User: The target is a PDZ domain-containing protein from Chelicerata.

Target sequence: MEQVTRVRLVQFQKNTDEPMGITLKLDEDGRCIVARIMHGGMIHRQATLHVGDEIREINGISVANQTVESLQRMLRDARGSVTFKIVPSYRSAPPPCEYFRINPPPVLERLV

Starting nanobody, numbered sequentially: EVQLVESGGGLVQAGGSLRLSCVASGITISSRQLAWYRQPPGNERDWVATIYKSRTTYADSVKGRFTVSRDNAKNTLYLQMNSLEPEDTATYYCWDFQKDIWGQGTLVTVSS

A model of the two together, with the target as the first chain:
Amino acid sequence: MEQVTRVRLVQFQKNTDEPMGITLKLDEDGRCIVARIMHGGMIHRQATLHVGDEIREINGISVANQTVESLQRMLRDARGSVTFKIVPSYRSAPPPCEYFRINPPPVLERLV
Amino acid sequence: EVQLVESGGGLVQAGGSLRLSCVASGITISSRQLAWYRQPPGNERDWVATIYKSRTTYADSVKGRFTVSRDNAKNTLYLQMNSLEPEDTATYYCWDFQKDIWGQGTLVTVSS
Repeated sequence: MEQVTRVRLVQFQKNTDEPMGITLKLDEDGRCIVARIMHGGMIHRQATLHVGDEIREINGISVANQTVESLQRMLRDARGSVTFKIVPSYRSAPPPCEYFRINPPPVLERLV
Repeated sequence: EVQLVESGGGLVQAGGSLRLSCVASGITISSRQLAWYRQPPGNERDWVATIYKSRTTYADSVKGRFTVSRDNAKNTLYLQMNSLEPEDTATYYCWDFQKDIWGQGTLVTVSS
């Protein structure tokens, strides 16, 4: 049965050199997932992304065609309105704002 | 090796003040997203405050009473706690978002 993927465009403002306050990881299928969100960080304050969201595109550019380093640079340098194409992790419940790391995060997490 | 070491906890009467310190090694504190959390006895860790460069953000329960600051020359993060209340009793942790590294904590007990 073919799945209907729930895709959403979300937008946040990045007006300073402050880091976004999130980390990204690759899941077992190679998808780019928001792994952690810092309380009081830029993304947390704007409530734009949530833990478990899959990022498909950043400003119209597919994440699948980018190296992790290129993605990190793109996000670090971005200013103004930044648009994400995502597959949300959960429709109605806010994710926890802090960490539930019972285990150390995988070495594949990338800070942005 | 990255380490965070909290100190300054102890027993204090309600209405009193206490300053906690978090000495960092293996990272340069001035460029990091850092936070204080606390864990009341028998409860989960709660976010207290976040600092990045000159930006500080506080949980509503401590706003106006607690102040986070840092001394870059000593590579040390501080939490000044004023007007302490019994519900502030907890183990206080400092935390580095990028490395996901916690200190071992320092216990603060506020007696009525």

All structures and binding effects here come from computer prediction, not measurement.

The first trial is D100R. The binder's D100, in CDR3, forms salt bridges with target R36 and R101 and touches P105. Comment on whether this replacement favours or disfavours binding.

Reply: It strongly disfavours predicted binding, and no reliable binding pose emerges. Placing a positive charge beside the target's arginines probably turns attraction into repulsion.

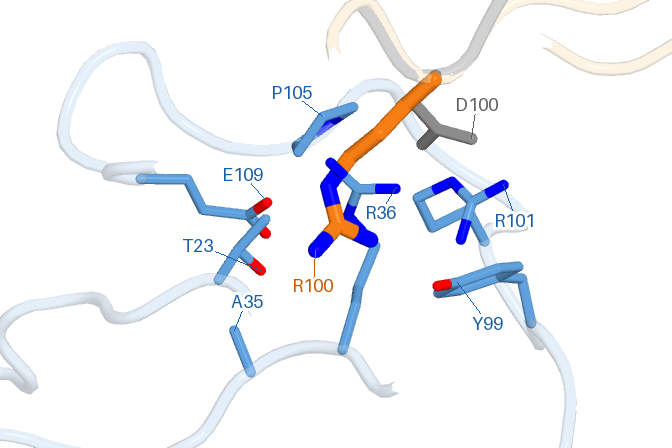
D100R overlaid on the earlier pose near target R36, R101 and P105, with the old side chain gray, the new one orange and target residues blue. These views use one predicted model apiece and draw its polar contacts as dashes; the text counts only contacts that most of the models share.

User: Could you help me understand how D100E, at that same site, affects recognition of the target?

Reply: Predicted recognition looks essentially the same, so D100 stays. Glutamate keeps the salt bridge to target R36, but loses R101 and P105 and comes near the negatively charged E109. Retaining the pairing with R36 may be enough.

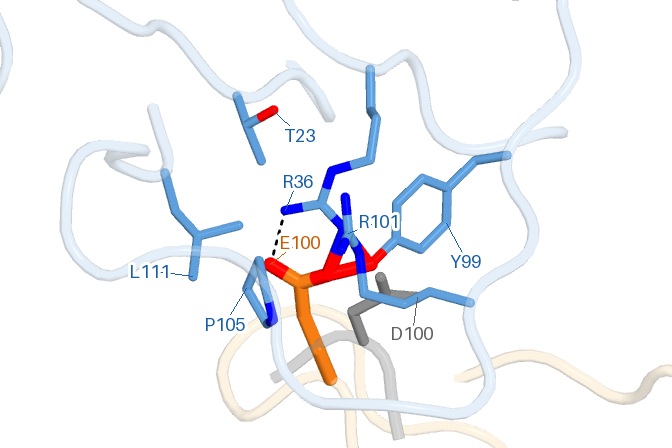
D100E beside target R36, R101 and P105.

User: Next is T57Q+F97M. Binder T57, in CDR2, touches target G40. F97, in CDR3, rests against the target's G21–T23 and R36–M38 strands and L111, and its backbone hydrogen-bonds to R36. Does this pair push affinity up or down?

Reply: Down, and sharply, in the prediction, which finds no dependable pose. Losing a ring with such broad contact is a plausible cause, but the two replacements cannot be separated here.

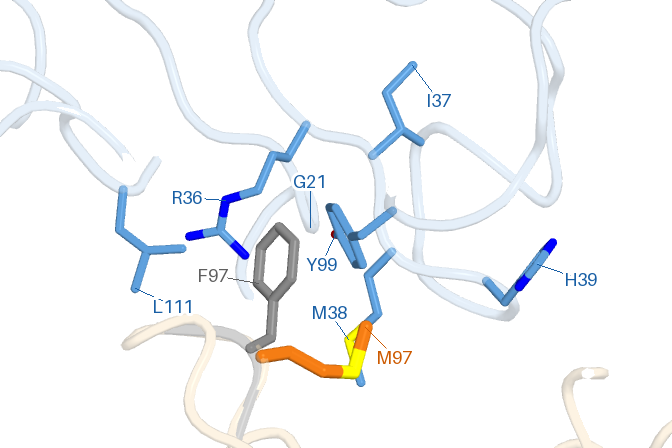
F97M overlaid on the earlier pose, near target G21, R36, M38 and L111.

User: In CDR1, binder R32 has no consistent contact, while Q33 touches target P19 and M38. Would you expect R32Y+Q33Y to destabilise the complex?

Reply: No, the complex is predicted to be greatly stabilised, and this becomes the current lead. Y32 lies against target P19 and L111 and hydrogen-bonds to the backbone of V112. Y33 contacts target E18, P19, G21, M38 and G41, hydrogen-bonding to E18 and the backbones of P19 and M42.

Tyrosine offers both a broad ring and a hydroxyl, which seems to suit this mix of nonpolar surface and exposed backbone. The gain belongs to the pair, and comes despite some lost contact at binder F97 and D100.

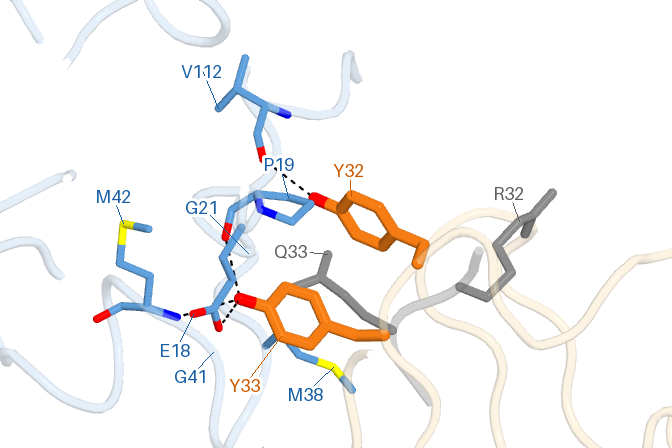
R32Y+Q33Y among target E18, P19, M38, M42 and V112.

User: Now Y33D+Y52D. Binder Y33 has the contacts just described, and Y52, in CDR2, leans on target E18 and P19. Is this variant better, worse or the same as the current lead?

Reply: Worse, by prediction, and the binder docks differently. D33 now hydrogen-bonds to target Q72 and the L111 backbone, while D52 forms a salt bridge with R76. Exchanging rings for negative charges near the target's acidic D17 and E18 probably makes the original site less attractive.

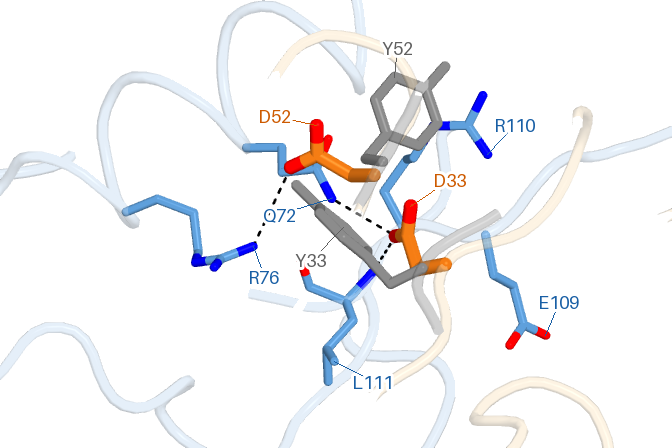
Y33D+Y52D near target Q72, R76 and L111, with the old binder overlaid on the new pose.

User: D100E is tried again, this time in the current lead, where binder D100 pairs only with target R36. Does it favour or disfavour binding?

Reply: It does neither in the prediction, and D100 is retained. E100 preserves that salt bridge, with small contact shifts elsewhere. Charge seems to matter more here than side-chain length.

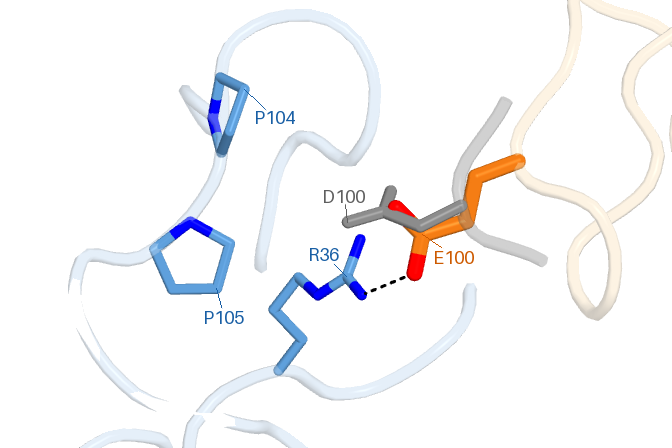
D100E beside target R36, P104 and P105.

User: Binder Y52 sits against target E18 and P19, and T57 against G40. I wonder how Y52M+T57S affects recognition.

Reply: Predicted recognition suffers badly, so both are discarded. S57 still touches target G40, but M52 leaves E18 and P19 for G40, and binder Y33 also loses E18. The ring at 52 may help hold the binder against that target loop, though the serine could share the blame.

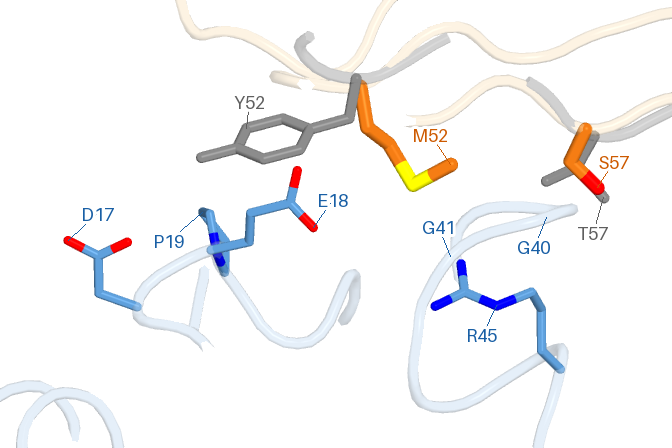
Y52M+T57S near target E18, P19 and G40.

User: Binder T50, in CDR2, touches target M38 and G40 and hydrogen-bonds to the H39 backbone. I'd welcome your opinion on whether T50L pushes affinity up or down.

Reply: Predicted affinity goes a long way down. Leucine still touches target M38 and G40 but has no hydroxyl for the hydrogen bond. Binder Y33 and Y37 also lose their hydrogen bonds to target M42 and H39, respectively, suggesting that the extra bulk pries the neighbouring surfaces apart.

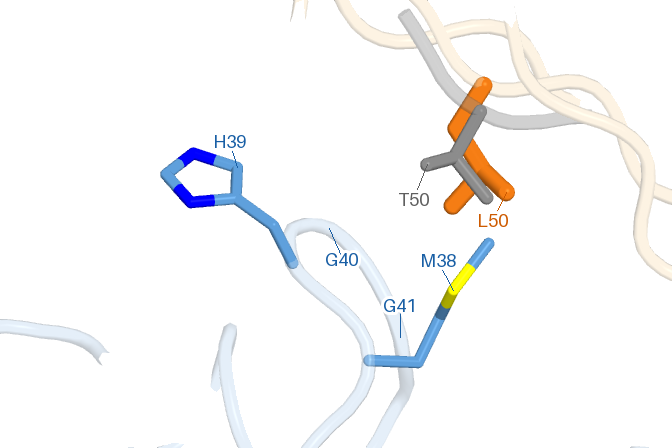
T50L against target M38, H39 and G40.

User: Binder W95, in CDR3, rests on target M38. Would you expect W95Y to destabilise the complex?

Reply: No, the prediction is a more stable complex, and W95Y joins the current lead. Y95 keeps the contact with target M38 and adds a hydrogen bond to R36. Binder A35 and Y37 now reach M38 too, and T57 reaches target R45. The slimmer ring may let the binder close more snugly around the methionine.

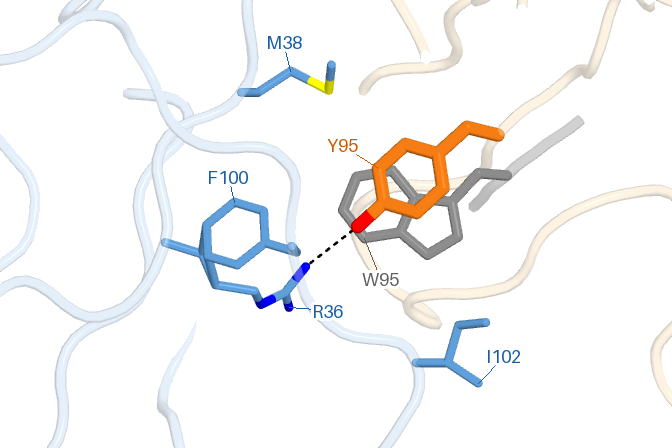
W95Y beside target R36 and M38.

User: Binder Y33 lies among target E18, P19, G21, M38, G41 and M42. Can you tell me whether Y33R is better, worse or the same for binding?

Reply: Far worse, as modelled, with no trustworthy pose. Although arginine could in principle pair with target E18, a flexible, charged side chain probably cannot reproduce the ring's close fit against proline, glycine and methionine.

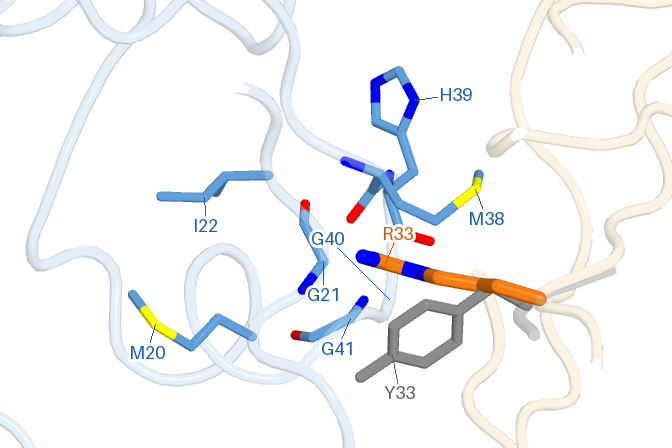
Y33R overlaid on the earlier pose, near target G21, M38 and G41.

User: Binder Y32 touches target P19 and L111 and hydrogen-bonds to the V112 backbone. F97 spans the target's G21–T23 and R36–M38 strands and L111. Comment on whether Y32F+F97M favours or disfavours binding.

Reply: It disfavours predicted binding, and the current lead stands. F32 makes no lasting contact, and M97 keeps only target M38. Binder Y33 also loses its hydrogen bonds to target E18 and P19. The missing hydroxyl at 32 and the missing ring at 97 could each contribute.

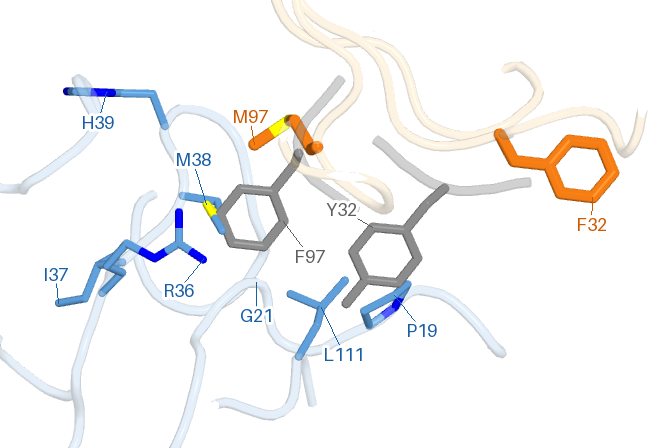
Y32F+F97M near target P19, R36, M38 and L111.

User: What about F97Y alone, at that same site between the target's strands? How does it affect recognition?

Reply: Recognition is predicted to suffer severely. Y97 retains only target M38, and binder A35, Y37 and Y95 all lose their contact with that methionine. The site seems closely fitted to phenylalanine, with no room or suitable partner for an added hydroxyl.

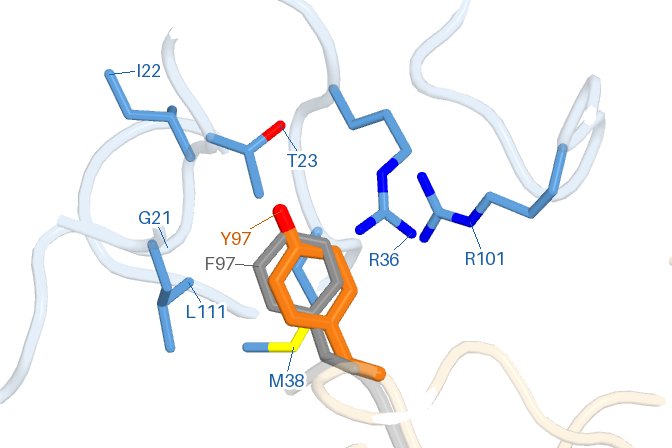
F97Y near target G21, I22, T23, R36 and M38.

User: Binder T57 touches target G40 and R45 and hydrogen-bonds to the G40 backbone. Y95 rests on target M38 and hydrogen-bonds to R36. Does T57N+Y95F push affinity up or down?

Reply: Neither direction, the prediction suggests, so neither replacement is kept. N57 reproduces the threonine's contacts. F95 stays on target M38 without the bond to R36, which hints that the ring's fit matters more than its hydroxyl.

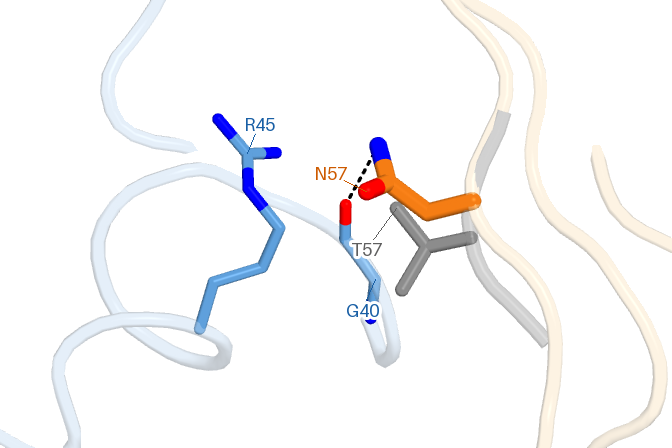
T57N beside target G40 and R45.

User: In the current lead, binder T50 hydrogen-bonds to the target's H39 backbone and touches G40. Would you expect T50E to destabilise the complex?

Reply: Yes, the predicted destabilisation is large, and no convincing pose remains. Glutamate would bring a longer, charged side chain against the target's backbone. Together with T50L, this points to a tight space suited to a small hydrogen-bond donor.

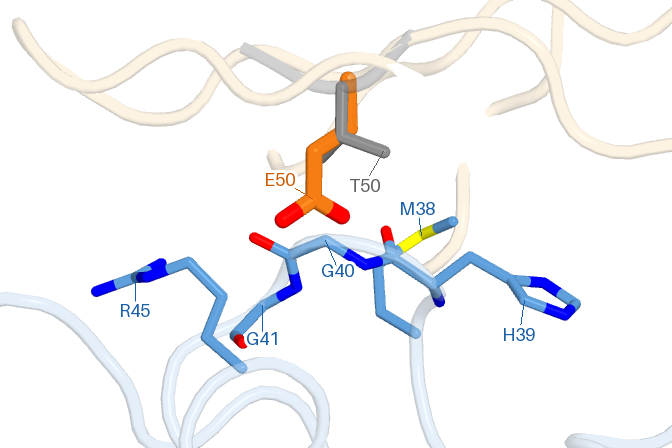
T50E overlaid on the earlier pose, near target M38, H39 and G40.

User: Binder R55, in CDR2, forms a salt bridge with target E18 but sits near the like-charged R45. Y95 contacts target M38 and R36. Is R55K+Y95F better, worse or the same as the current lead?

Reply: About the same in the prediction, so the current lead is unchanged. K55 touches target E18 and R45 without the salt bridge, and F95 again keeps only M38. Neither lost polar interaction appears essential.

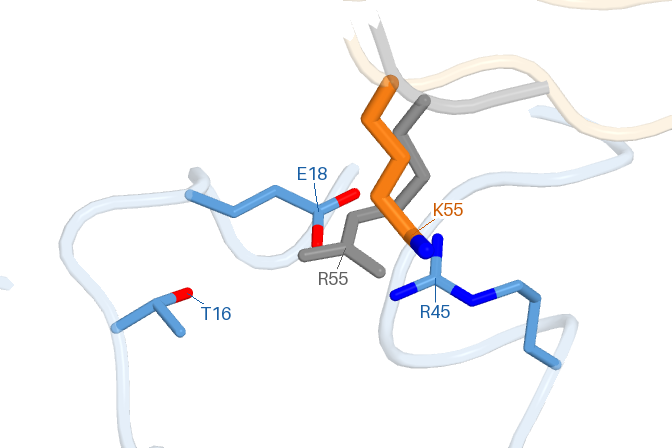
R55K between target E18 and R45.

User: Binder Y32 contacts target P19, L111 and V112, while Y95 contacts M38 and R36. Does Y32F+Y95H favour or disfavour binding?

Reply: It disfavours binding, according to the prediction. F32 again has no stable contact, suggesting that the hydroxyl holds this ring in place. H95 only grazes target R36, and it loses M38, as do binder A35 and Y37. Histidine may be too small or polar to cover the methionine, but this trial cannot apportion the loss.

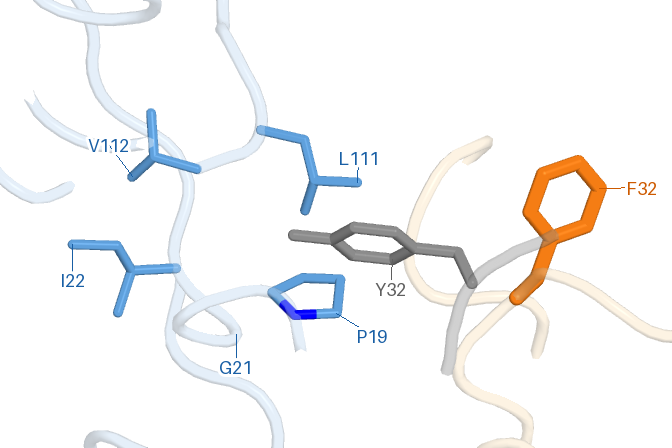
Y32F near target P19, L111 and V112.

User: Which design comes out best, and what does this target want from a binder?

Reply: The best carries R32Y+Q33Y+W95Y. It is predicted to bind far better than the starting nanobody, with a confidently modelled interface.

Final sequence: EVQLVESGGGLVQAGGSLRLSCVASGITISSYYLAWYRQPPGNERDWVATIYKSRTTYADSVKGRFTVSRDNAKNTLYLQMNSLEPEDTATYYCYDFQKDIWGQGTLVTVSS

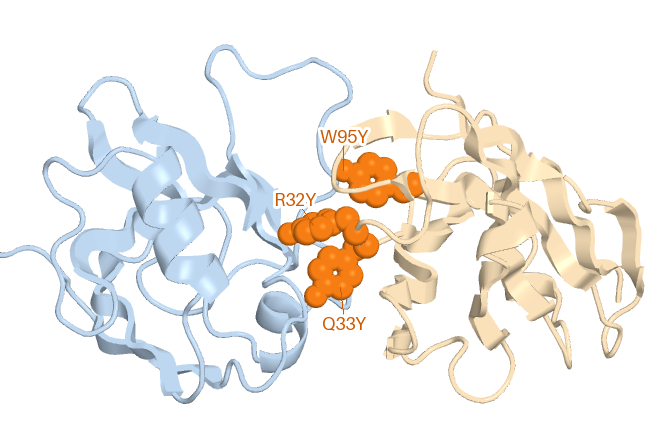
The final complex, with the target pale blue, the binder pale orange and side chains that differ from the start as orange spheres.

The predictions favour aromatic rings around target P19, M38 and L111. On the binder, that means tyrosines at 32 and 33 that also bond to the target's backbone, phenylalanine at 97 between the strands, and probably the ring at 52. At 95, tyrosine is preferred to tryptophan, and phenylalanine appears comparable.

Binder position 50 favours the small, polar threonine against the target's H39–G40 backbone, where framework Y37 and W47 also make contact. Position 100 favours either acidic side chain facing target R36. Lysine at 55 and asparagine at 57 appear tolerated, each tested alongside Y95F.

The predictions argue against a positive charge at 100, a charged side chain at 33, bulk or charge at 50, and a hydroxyl at 97. Phenylalanine at 32, aspartate or methionine at 52, histidine at 95 and methionine at 97 also look unfavourable, though each appears only in paired replacements.